Target, a bacterial putative pre-16S rRNA nuclease: MRIMSLDYGDKRIGVAVSDEQGSIAGPLTVIQRESMKKDLQRINELVETYGVARLVVGLPLNMDGSRGETAAKVEKFVNRLKGRVKVPVVYWDERLTSKIAANTLREANARKTRETGTLDKMAAVIILQSYLDQHD

Starting antibody Fv: VH: QVQLVQSGAEVKKPGSSVKVSCKASGYSVYKYFLEWVRQAPGQGLEWMGIIIAMFDITDYNQRFKGRVTITADESTSTAYMELSSLRSEDTAVYYCARMFISKSGSLDLWGQGTLVTVSS VL: DIVMTQTPLSLSVTPGQPASISCRSSQSLLEGGYINVLHWYLQKPGQSPQLLIYEASNRASGVPDRFSGSGSGTDFTLKISRVEAEDVGVYYCMQGWGYPTTFGQGTKLEIK

Modelled complex:
């Protein structure tokens, strides 16, 4: 069964998907945000197209575990997403995400070529791979 | 069980280049965060660089000043490290290792190592 | 670059006795206030390094419980409660906090 992850952002949503065995995460796409309704429709289309069994959404909590403004935006988005998709939607605590992977992508991206959404896709892959490694 | 298998030992002259291969059993290294580390005889470990092939991203230790190039070939599922302008102090065992993202960049799977000897 | 300093550089231990290895970093390795990005490796004679402890205190799969890691920020310790003959090799700490990734000098463990 495939698992999909979302890296929610104000302008873009990074999307990653696993293999059929749920072992290895790979980048899928970046959603350029338009409206809540259109964004949710696009996600549901991806869920159906790839036969996704579960959605994992990164939750950017404050370091003390409290919910900041960004986490509140994510929770609002996910509450509406749960009403649109027919699969379970769960959170992943982004405090567990490696900063080394993110910094490497940022530095290497700046040196080679600029590509819109690369960091968003990578963040989604990191979220999904971390989830898969813990829930295998 | 996944294993990283590297190419065999090489003997090189100063000024030449060496290209070491790394391949995973059962999986494509193209999807790994793959790091390269070397160890001179009787010495410690030295990080050389990283490749994240699925994002076309590489980064290198500046100590090598552009002498190192790390690549991957999706069609053969093989990663390569090339070191140019070889010097005697480049004599070392060269390792590829998989970075484990969810465990803060720990290197949980290592190749067997490739001895490169640089002598005149 | 983050400098990793191990002490001692060499350790000779009677079988069954404890061993302790210190690793100090030139800056804090505490990521996000709660994860220490510090890993320990054992390189047995003639072998590749193998992951022993990740994130300062977590044993990798298959690592005996006589191995334990502790510490936070800049000061870390690897302990072996009872040294066995198979524990011979060189122990390295590695920081995964920033690039370039850097290792301690290594601590050679030998049996008396």
């Amino acid at each position: 069964m495939r698992i999909m992850s979302l890296d929610y952002g104000d302008k873009r949503i990074g999307v990653a998907v696993s293999d059929e065995q749920g072992s290895i995460a790979g980048p899928l796409t970046v959603i350029q945000r338009e409206s809540m309704k259109k964004d949710l429709q696009r996600i549901n289309e991806l869920v159906e197209t790839y036969g996704v069994a579960r959605l994992v959404v990164g939750l950017p909590l404050n370091m003390d575990g409290s919910r900041g403004e960004t986490a509140a935006k994510v929770e609002k988005f996910v509450n509406r997403l749960k009403g649109r998709v027919k699969v379970p939607v769960v959170y992943w605590d982004e405090r567990l995400t490696s900063k080394i992977a993110a910094n490497t992508l940022r530095e290497a991206n700046a040196r080679k070529t600029r590509e819109t959404g690369t960091l968003d896709k990578m963040a989604a892959v990191i979220i999904l791979q971390s989830y898969l490694d813990q829930h295998d | 069980q996944v294993q990283l298998v590297q190419s065999g030992a090489e003997v090189k002259k100063p000024g030449s280049s060496v290209k070491v291969s790394c391949k995973a059993s059962g999986y494509s290294v193209y999807k790994y965060f793959l790091e390269w580390v070397r160890q001179a005889p009787g010495q410690g470990l030295e990080w050389m660089g990283i490749i994240i092939a699925m994002f076309d991203i590489t980064d290198y230790n500046q100590r090598f000043k552009g002498r190192v190039t790390i690549t991957a070939d999706e069609s053969t599922s093989t990663a390569y490290m090339e070191l140019s302008s070889l010097r005697s102090e480049d004599t070392a065992v060269y390792y590829c290792a998989r970075m484990f993202i969810s465990k803060s960049g720990s290197l949980d799977l290592w190749g067997q190592g490739t001895l490169v000897t640089v002598s005149s | 670059d983050i400098v990793m300093t191990q002490t001692p550089l060499s350790l000779s231990v009677t079988p069954g006795q404890p061993a302790s290895i210190s690793c100090r970093s030139s800056q804090s390795l505490l990521e996000g206030g709660y994860i220490n990005v510090l890993h320990w490796y054992l390189q047995k004679p003639g072998q590749s390094p193998q992951l022993l402890i990740y994130e300062a205190s977590n044993r990798a799969s298959g690592v005996p419980d006589r191995f334990s890691g502790s510490g936070s920020g800049t000061d870390f310790t690897l302990k072996i409660s009872r040294v066995e003959a198979e524990d011979v090799g060189v122990y390295y700490c590695m920081q995964g906090w920033g690039y370039p990734t850097t290792f301690g000098q290594g601590t050679k463990l030998e049996i008396k």

The site was mostly helical, covering parts of target L96 to N109 and T118 to D133, along with I24 to P27 and loop residues M63, D64, R95 and K112. Numbering is sequential along each chain, not by an antibody scheme. All structures and outcomes here were computed, not measured.

## Mutant 1: light E31Y

The first replacement was light E31Y in CDR-L1. The starting Fv could not be placed reliably, so the glutamate's contacts were unknown. The mutant was predicted to be a far stronger hit and became the parent sequence. The tyrosine lay against target K99, and its ring may have suited the lysine's hydrocarbon stem.

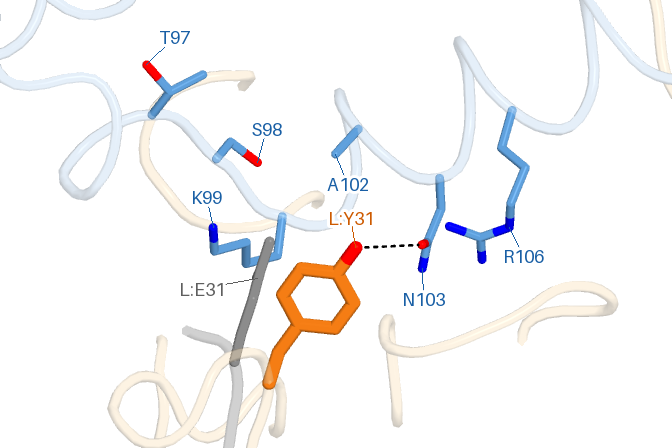
Light E31Y near target K99 and N103, with the old side chain gray, the new one orange and target residues blue. These views use one predicted model apiece and draw its polar contacts as dashes; some don't hold up in repeat predictions, and the text doesn't count them.

## Mutant 2: heavy F55I

Heavy F55I replaced a CDR-H2 ring that touched target P27, K121, M122 and V125. The change sharply decreased predicted affinity and was dropped. No dependable complex emerged. A shorter, branched isoleucine probably could not span that largely nonpolar patch.

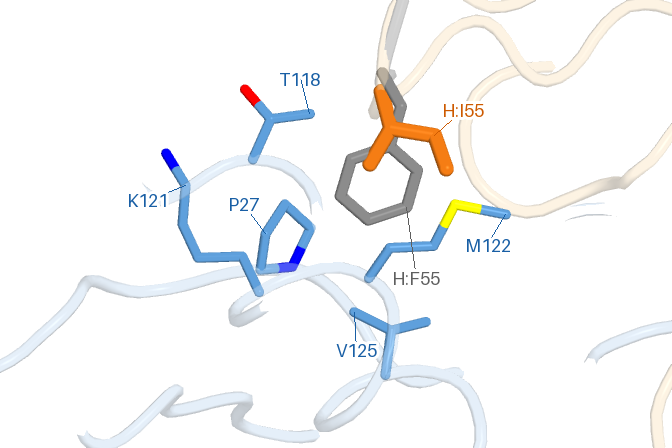
Heavy F55I overlaid on the parent's pose, with target P27, K121, M122 and V125.

## Mutant 3: heavy I57V

Heavy I57V trimmed a CDR-H2 side chain resting on target A108 and M122. Its influence on modelled binding was about neutral, and the parent kept isoleucine. Valine still met A108 but no longer reached M122, suggesting that this second contact was dispensable.

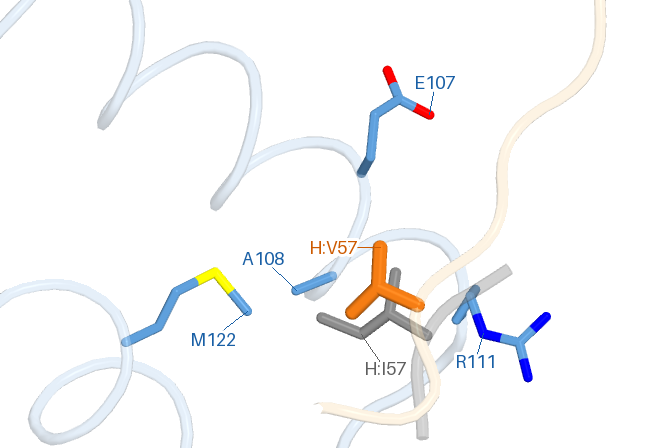
Heavy I57V beside target A108 and M122.

## Mutant 4: light Y34E

In CDR-L1, light Y34 leaned on target R95 and hydrogen-bonded to its backbone. Under light Y34E, computed affinity moved downward, so tyrosine stayed. Glutamate made no lasting contact. A negative charge near arginine apparently could not make up for the ring's packing and reach.

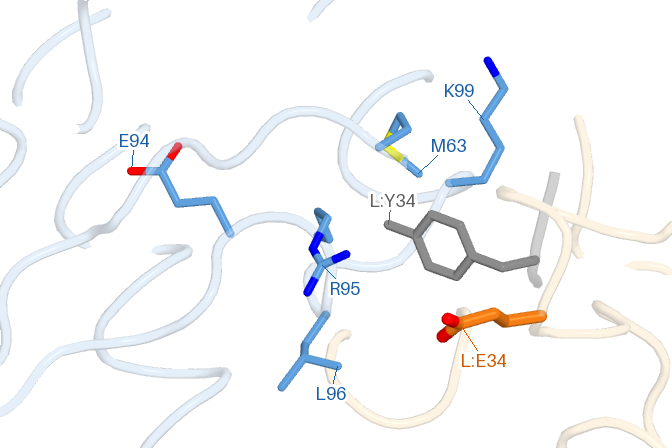
Light Y34E with target M63, E94 and R95.

## Mutant 5: heavy K31F

Heavy K31F replaced a CDR-H1 lysine that touched target I24. Per the model, it probably enhanced recognition, and it was carried forward. Phenylalanine covered target I24, G26 and P27, a nonpolar stretch likely better suited to a ring than a charge. Other contacts shifted too: heavy M54 gained target V125, while heavy S102 lost target D133.

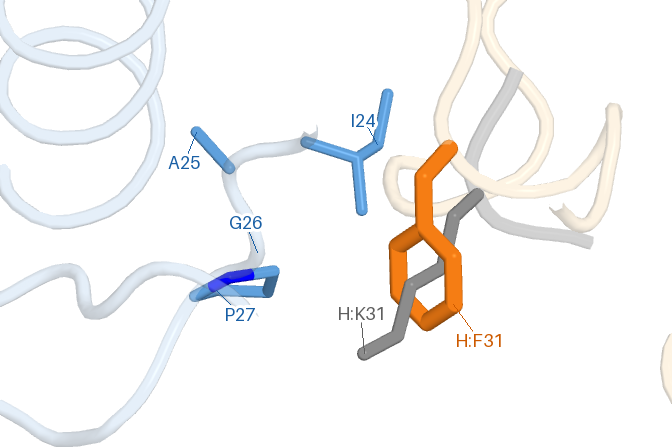
Heavy K31F alongside target I24, G26 and P27.

## Mutant 6: heavy I101L/light G96R

This mutant paired heavy I101L in CDR-H3 with light G96R in CDR-L3. The isoleucine had touched target Q129 and made a backbone hydrogen bond to D133, while the glycine had no regular partner. Predicted binding went up, and both replacements joined the parent sequence.

Leucine met target Q129 and S130, and heavy R98 gained a salt bridge to target D133. The new light-chain arginine made no persistent contact, but the gain could not be assigned to either replacement alone.

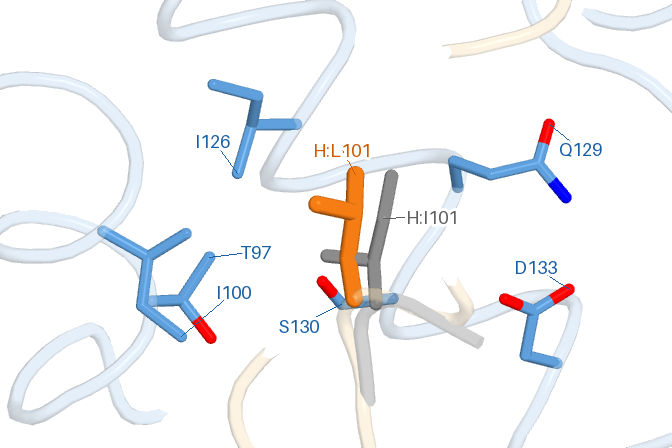
Heavy I101L with target Q129, S130 and D133.

## Mutant 7: heavy Y27F/Y32H/F33L

Heavy Y27F/Y32H/F33L altered three CDR-H1 aromatics. Both tyrosines had touched target I24, heavy Y27 also hydrogen-bonded to target S23, and heavy F33 sat on target I126. The mutant was a far weaker predicted hit than the parent and was discarded. It had no reliable placement. Poorer packing around the two isoleucines was a plausible cause, though no single replacement could be blamed.

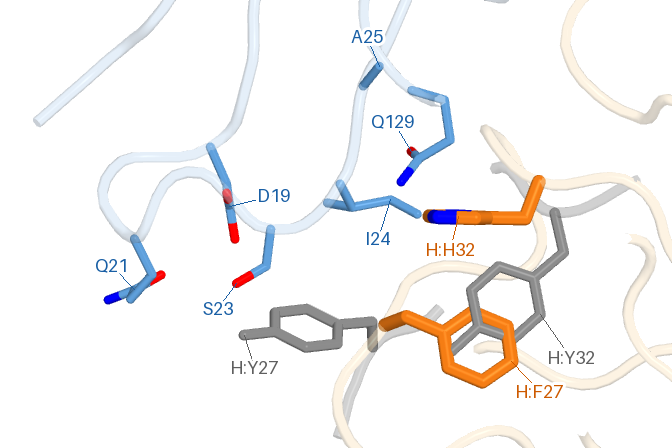
Heavy Y27F/Y32H superimposed on the parent's pose, near target S23 and I24.

## Mutant 8: heavy I57L/heavy R98K/light G32K

Heavy I57L/R98K came with light G32K. The isoleucine had contacted target A108, the arginine bridged to D133, and the glycine grazed M63. Together they left predicted affinity about the same, and none was kept.

Leucine held A108, heavy K98 only brushed D133, and light K32 settled against M63. New contacts, including heavy S102 with target D133 and Q134, may have offset the lost salt bridge.

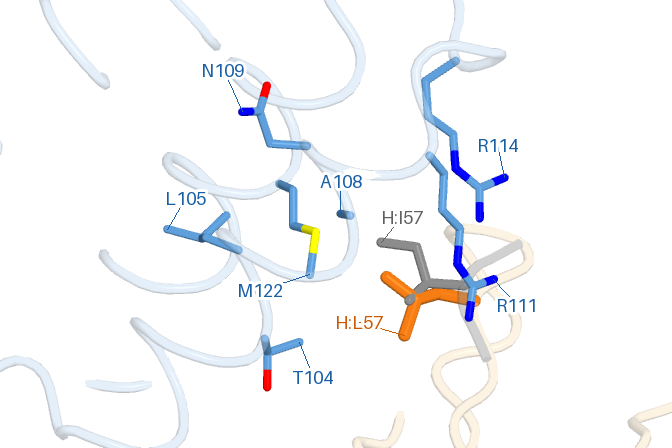
Heavy I57L near target L105, A108 and N109.

## Mutant 9: heavy Y32L/L101F/S104A

Before heavy Y32L/L101F/S104A, the tyrosine touched target I24, the leucine touched Q129 and S130, and the serine had no consistent contact. The combination favored binding in the model and became the parent sequence.

Heavy F101 reached target A101, I126 and Q129, while heavy L32 and A104 only skimmed target I24 and I100, respectively. Heavy Y27 lost its hydrogen bond to target S23. A ring spanning two helices seemed a likely benefit, though this mutant did not isolate it.

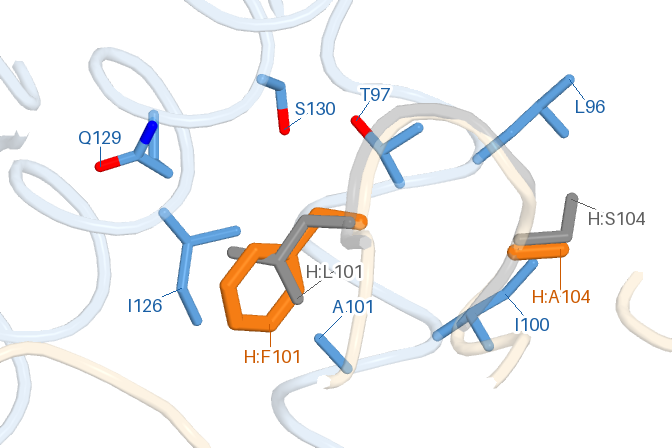
Heavy L101F/S104A with target I100, A101, I126 and Q129.

## Mutant 10: light Y99L

Light Y99L replaced a CDR-L3 tyrosine that just reached target T104. Computed affinity hardly moved, and the parent stood. Leucine made glancing contacts with target T104, L105 and E107, so neither side chain seemed to contribute much.

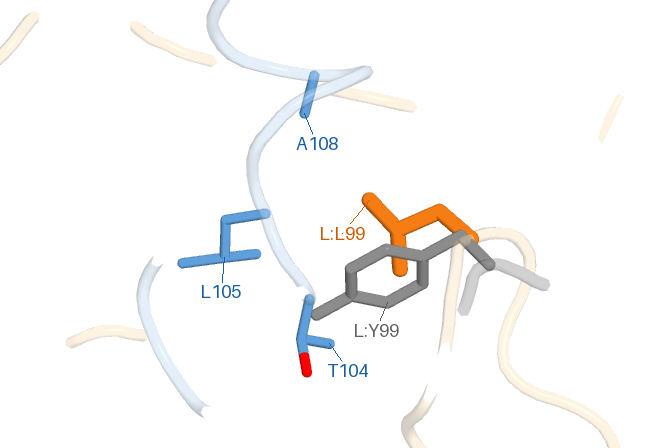
Light Y99L beside target T104 and L105.

## Mutant 11: heavy F101N/light R96A

Heavy F101N removed the ring contacting target A101, I126 and Q129, and light R96A removed an arginine grazing target T104. Per the model, the pair probably impaired recognition severely, and it was rejected.

Asparagine touched target I100 and I126, alanine brushed N103, and heavy R98 lost its salt bridge to target D133. A small polar residue likely fitted poorly between the helices, although either replacement could have contributed.

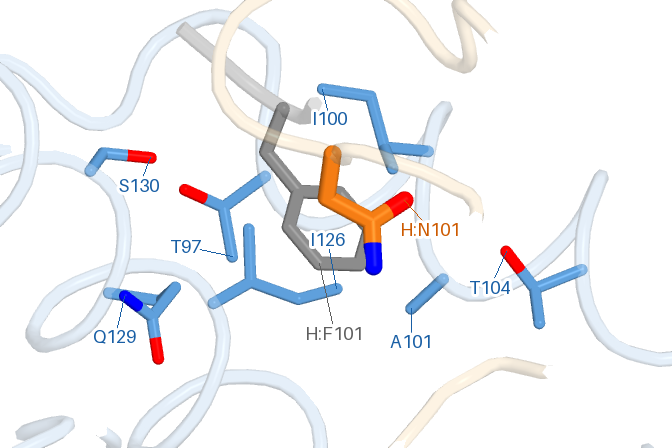
Heavy F101N among target I100, A101, I126 and Q129.

## Mutant 12: heavy M54Y

Heavy M54Y replaced a CDR-H2 methionine lying across target P27 and V125. Predicted binding went down, so methionine remained. Tyrosine kept only P27, and heavy F33 lost target I126. The flexible methionine presumably fitted where a rigid ring disturbed nearby packing.

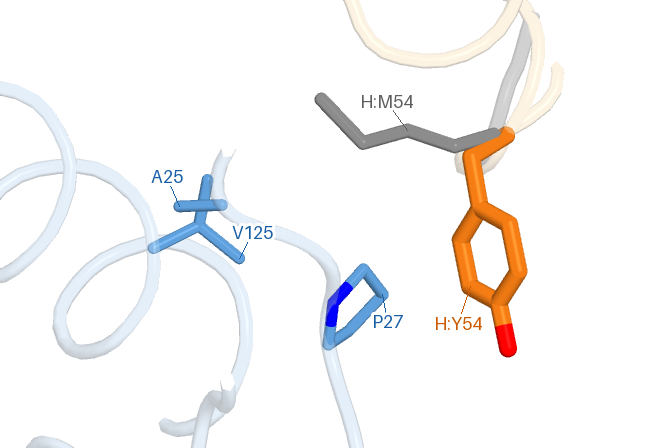
Heavy M54Y with target A25, P27 and V125.

## Mutant 13: heavy Y27V/F33T/R98K

Heavy Y27V/F33T/R98K replaced the tyrosine on target I24, the phenylalanine on M122 and I126, and the arginine paired with D133. This binder was modelled as a much weaker hit than the parent and was set aside. None of the new side chains held a stable contact. Losing both aromatic packing and the salt bridge probably outweighed gains elsewhere, such as heavy I57 meeting target M122.

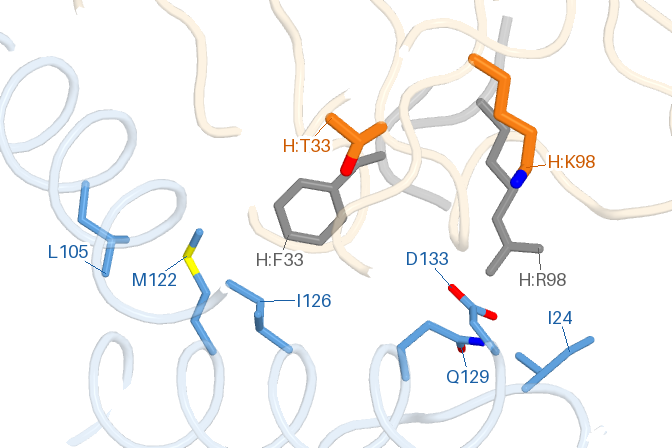
Heavy F33T/R98K near target M122, I126 and D133.

## Mutant 14: heavy F31S

Heavy F31S took away the ring covering target I24 and G26. The change decreased expected affinity and was not retained. Serine touched only I24, as lysine had, which supported the idea that this position benefited from a broad nonpolar face.

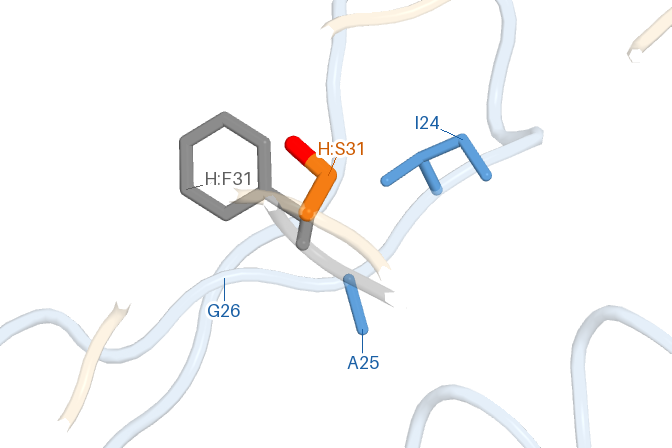
Heavy F31S beside target I24, A25 and G26.

## Mutant 15: heavy I57Q

Heavy I57Q replaced an isoleucine that, in this parent, rested on target N109. It disfavored predicted binding, and isoleucine stayed. Glutamine contacted target L105 instead, and the heavy R98 salt bridge disappeared. Since valine and leucine had been tolerated, the latter in a combination, aliphatic character seemed more important here than exact shape.

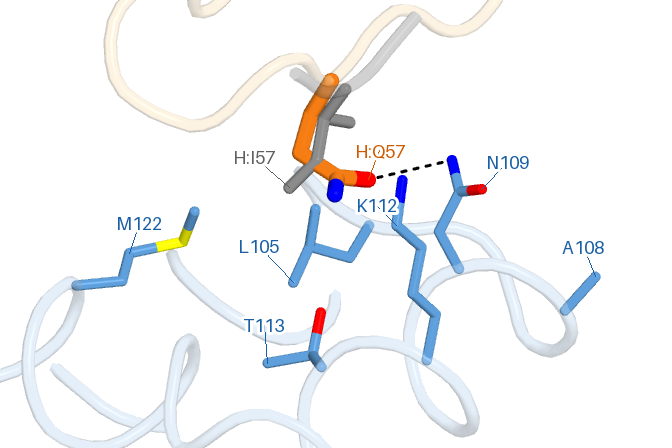
Heavy I57Q with target L105, A108 and N109.

## Mutant 16: heavy F101N

Heavy F101N, now alone, replaced the ring on target A101, I126 and Q129. Computed affinity moved downward, and the parent was unchanged. Asparagine kept only I126, and heavy R98 again lost its salt bridge, suggesting that the ring also helped position CDR-H3. The drop was smaller than in mutant 11, so light R96 probably helped in that background, although its contacts did not explain how.

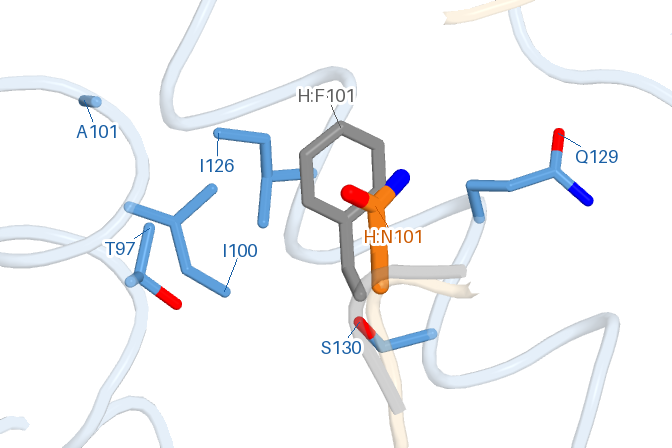
Heavy F101N near target A101, I126 and Q129.

## What the predictions favored

The best design was mutant 9, predicted to bind far better than the start. Relative to that sequence, it carried heavy K31F/Y32L/I101F/S104A and light E31Y/G96R.

Its sequence: VH: QVQLVQSGAEVKKPGSSVKVSCKASGYSVYFLFLEWVRQAPGQGLEWMGIIIAMFDITDYNQRFKGRVTITADESTSTAYMELSSLRSEDTAVYYCARMFFSKAGSLDLWGQGTLVTVSS VL: DIVMTQTPLSLSVTPGQPASISCRSSQSLLYGGYINVLHWYLQKPGQSPQLLIYEASNRASGVPDRFSGSGSGTDFTLKISRVEAEDVGVYYCMQRWGYPTTFGQGTKLEIK

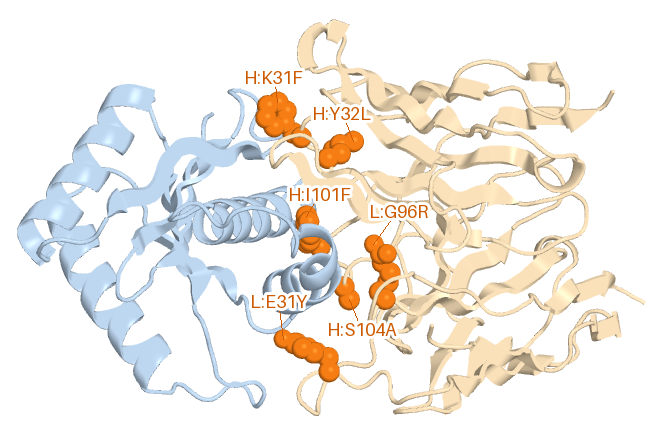
The final complex, with the target pale blue, the binder pale orange and side chains differing from the start as orange spheres.

The predictions favored aromatic rings on the target's nonpolar surfaces: heavy F31 on I24 and G26, heavy F55 on P27, K121, M122 and V125, and heavy F101 on A101, I126 and Q129. They also favored light Y31 against target M63, K99 and I100, and light Y34 beside target M63 and D64. Heavy Y27 and F33 looked useful too, though they were only changed in combinations.

Methionine was preferred to tyrosine at heavy 54, an aliphatic side chain suited heavy 57, and light 99 tolerated leucine. Salt bridges joined heavy D56 to target K112 and heavy R98 to target D133, but neither was tested alone. The predictions argued against small or polar residues at heavy 31 and 101, isoleucine at heavy 55, glutamine at heavy 57, and glutamate at light 31 or 34.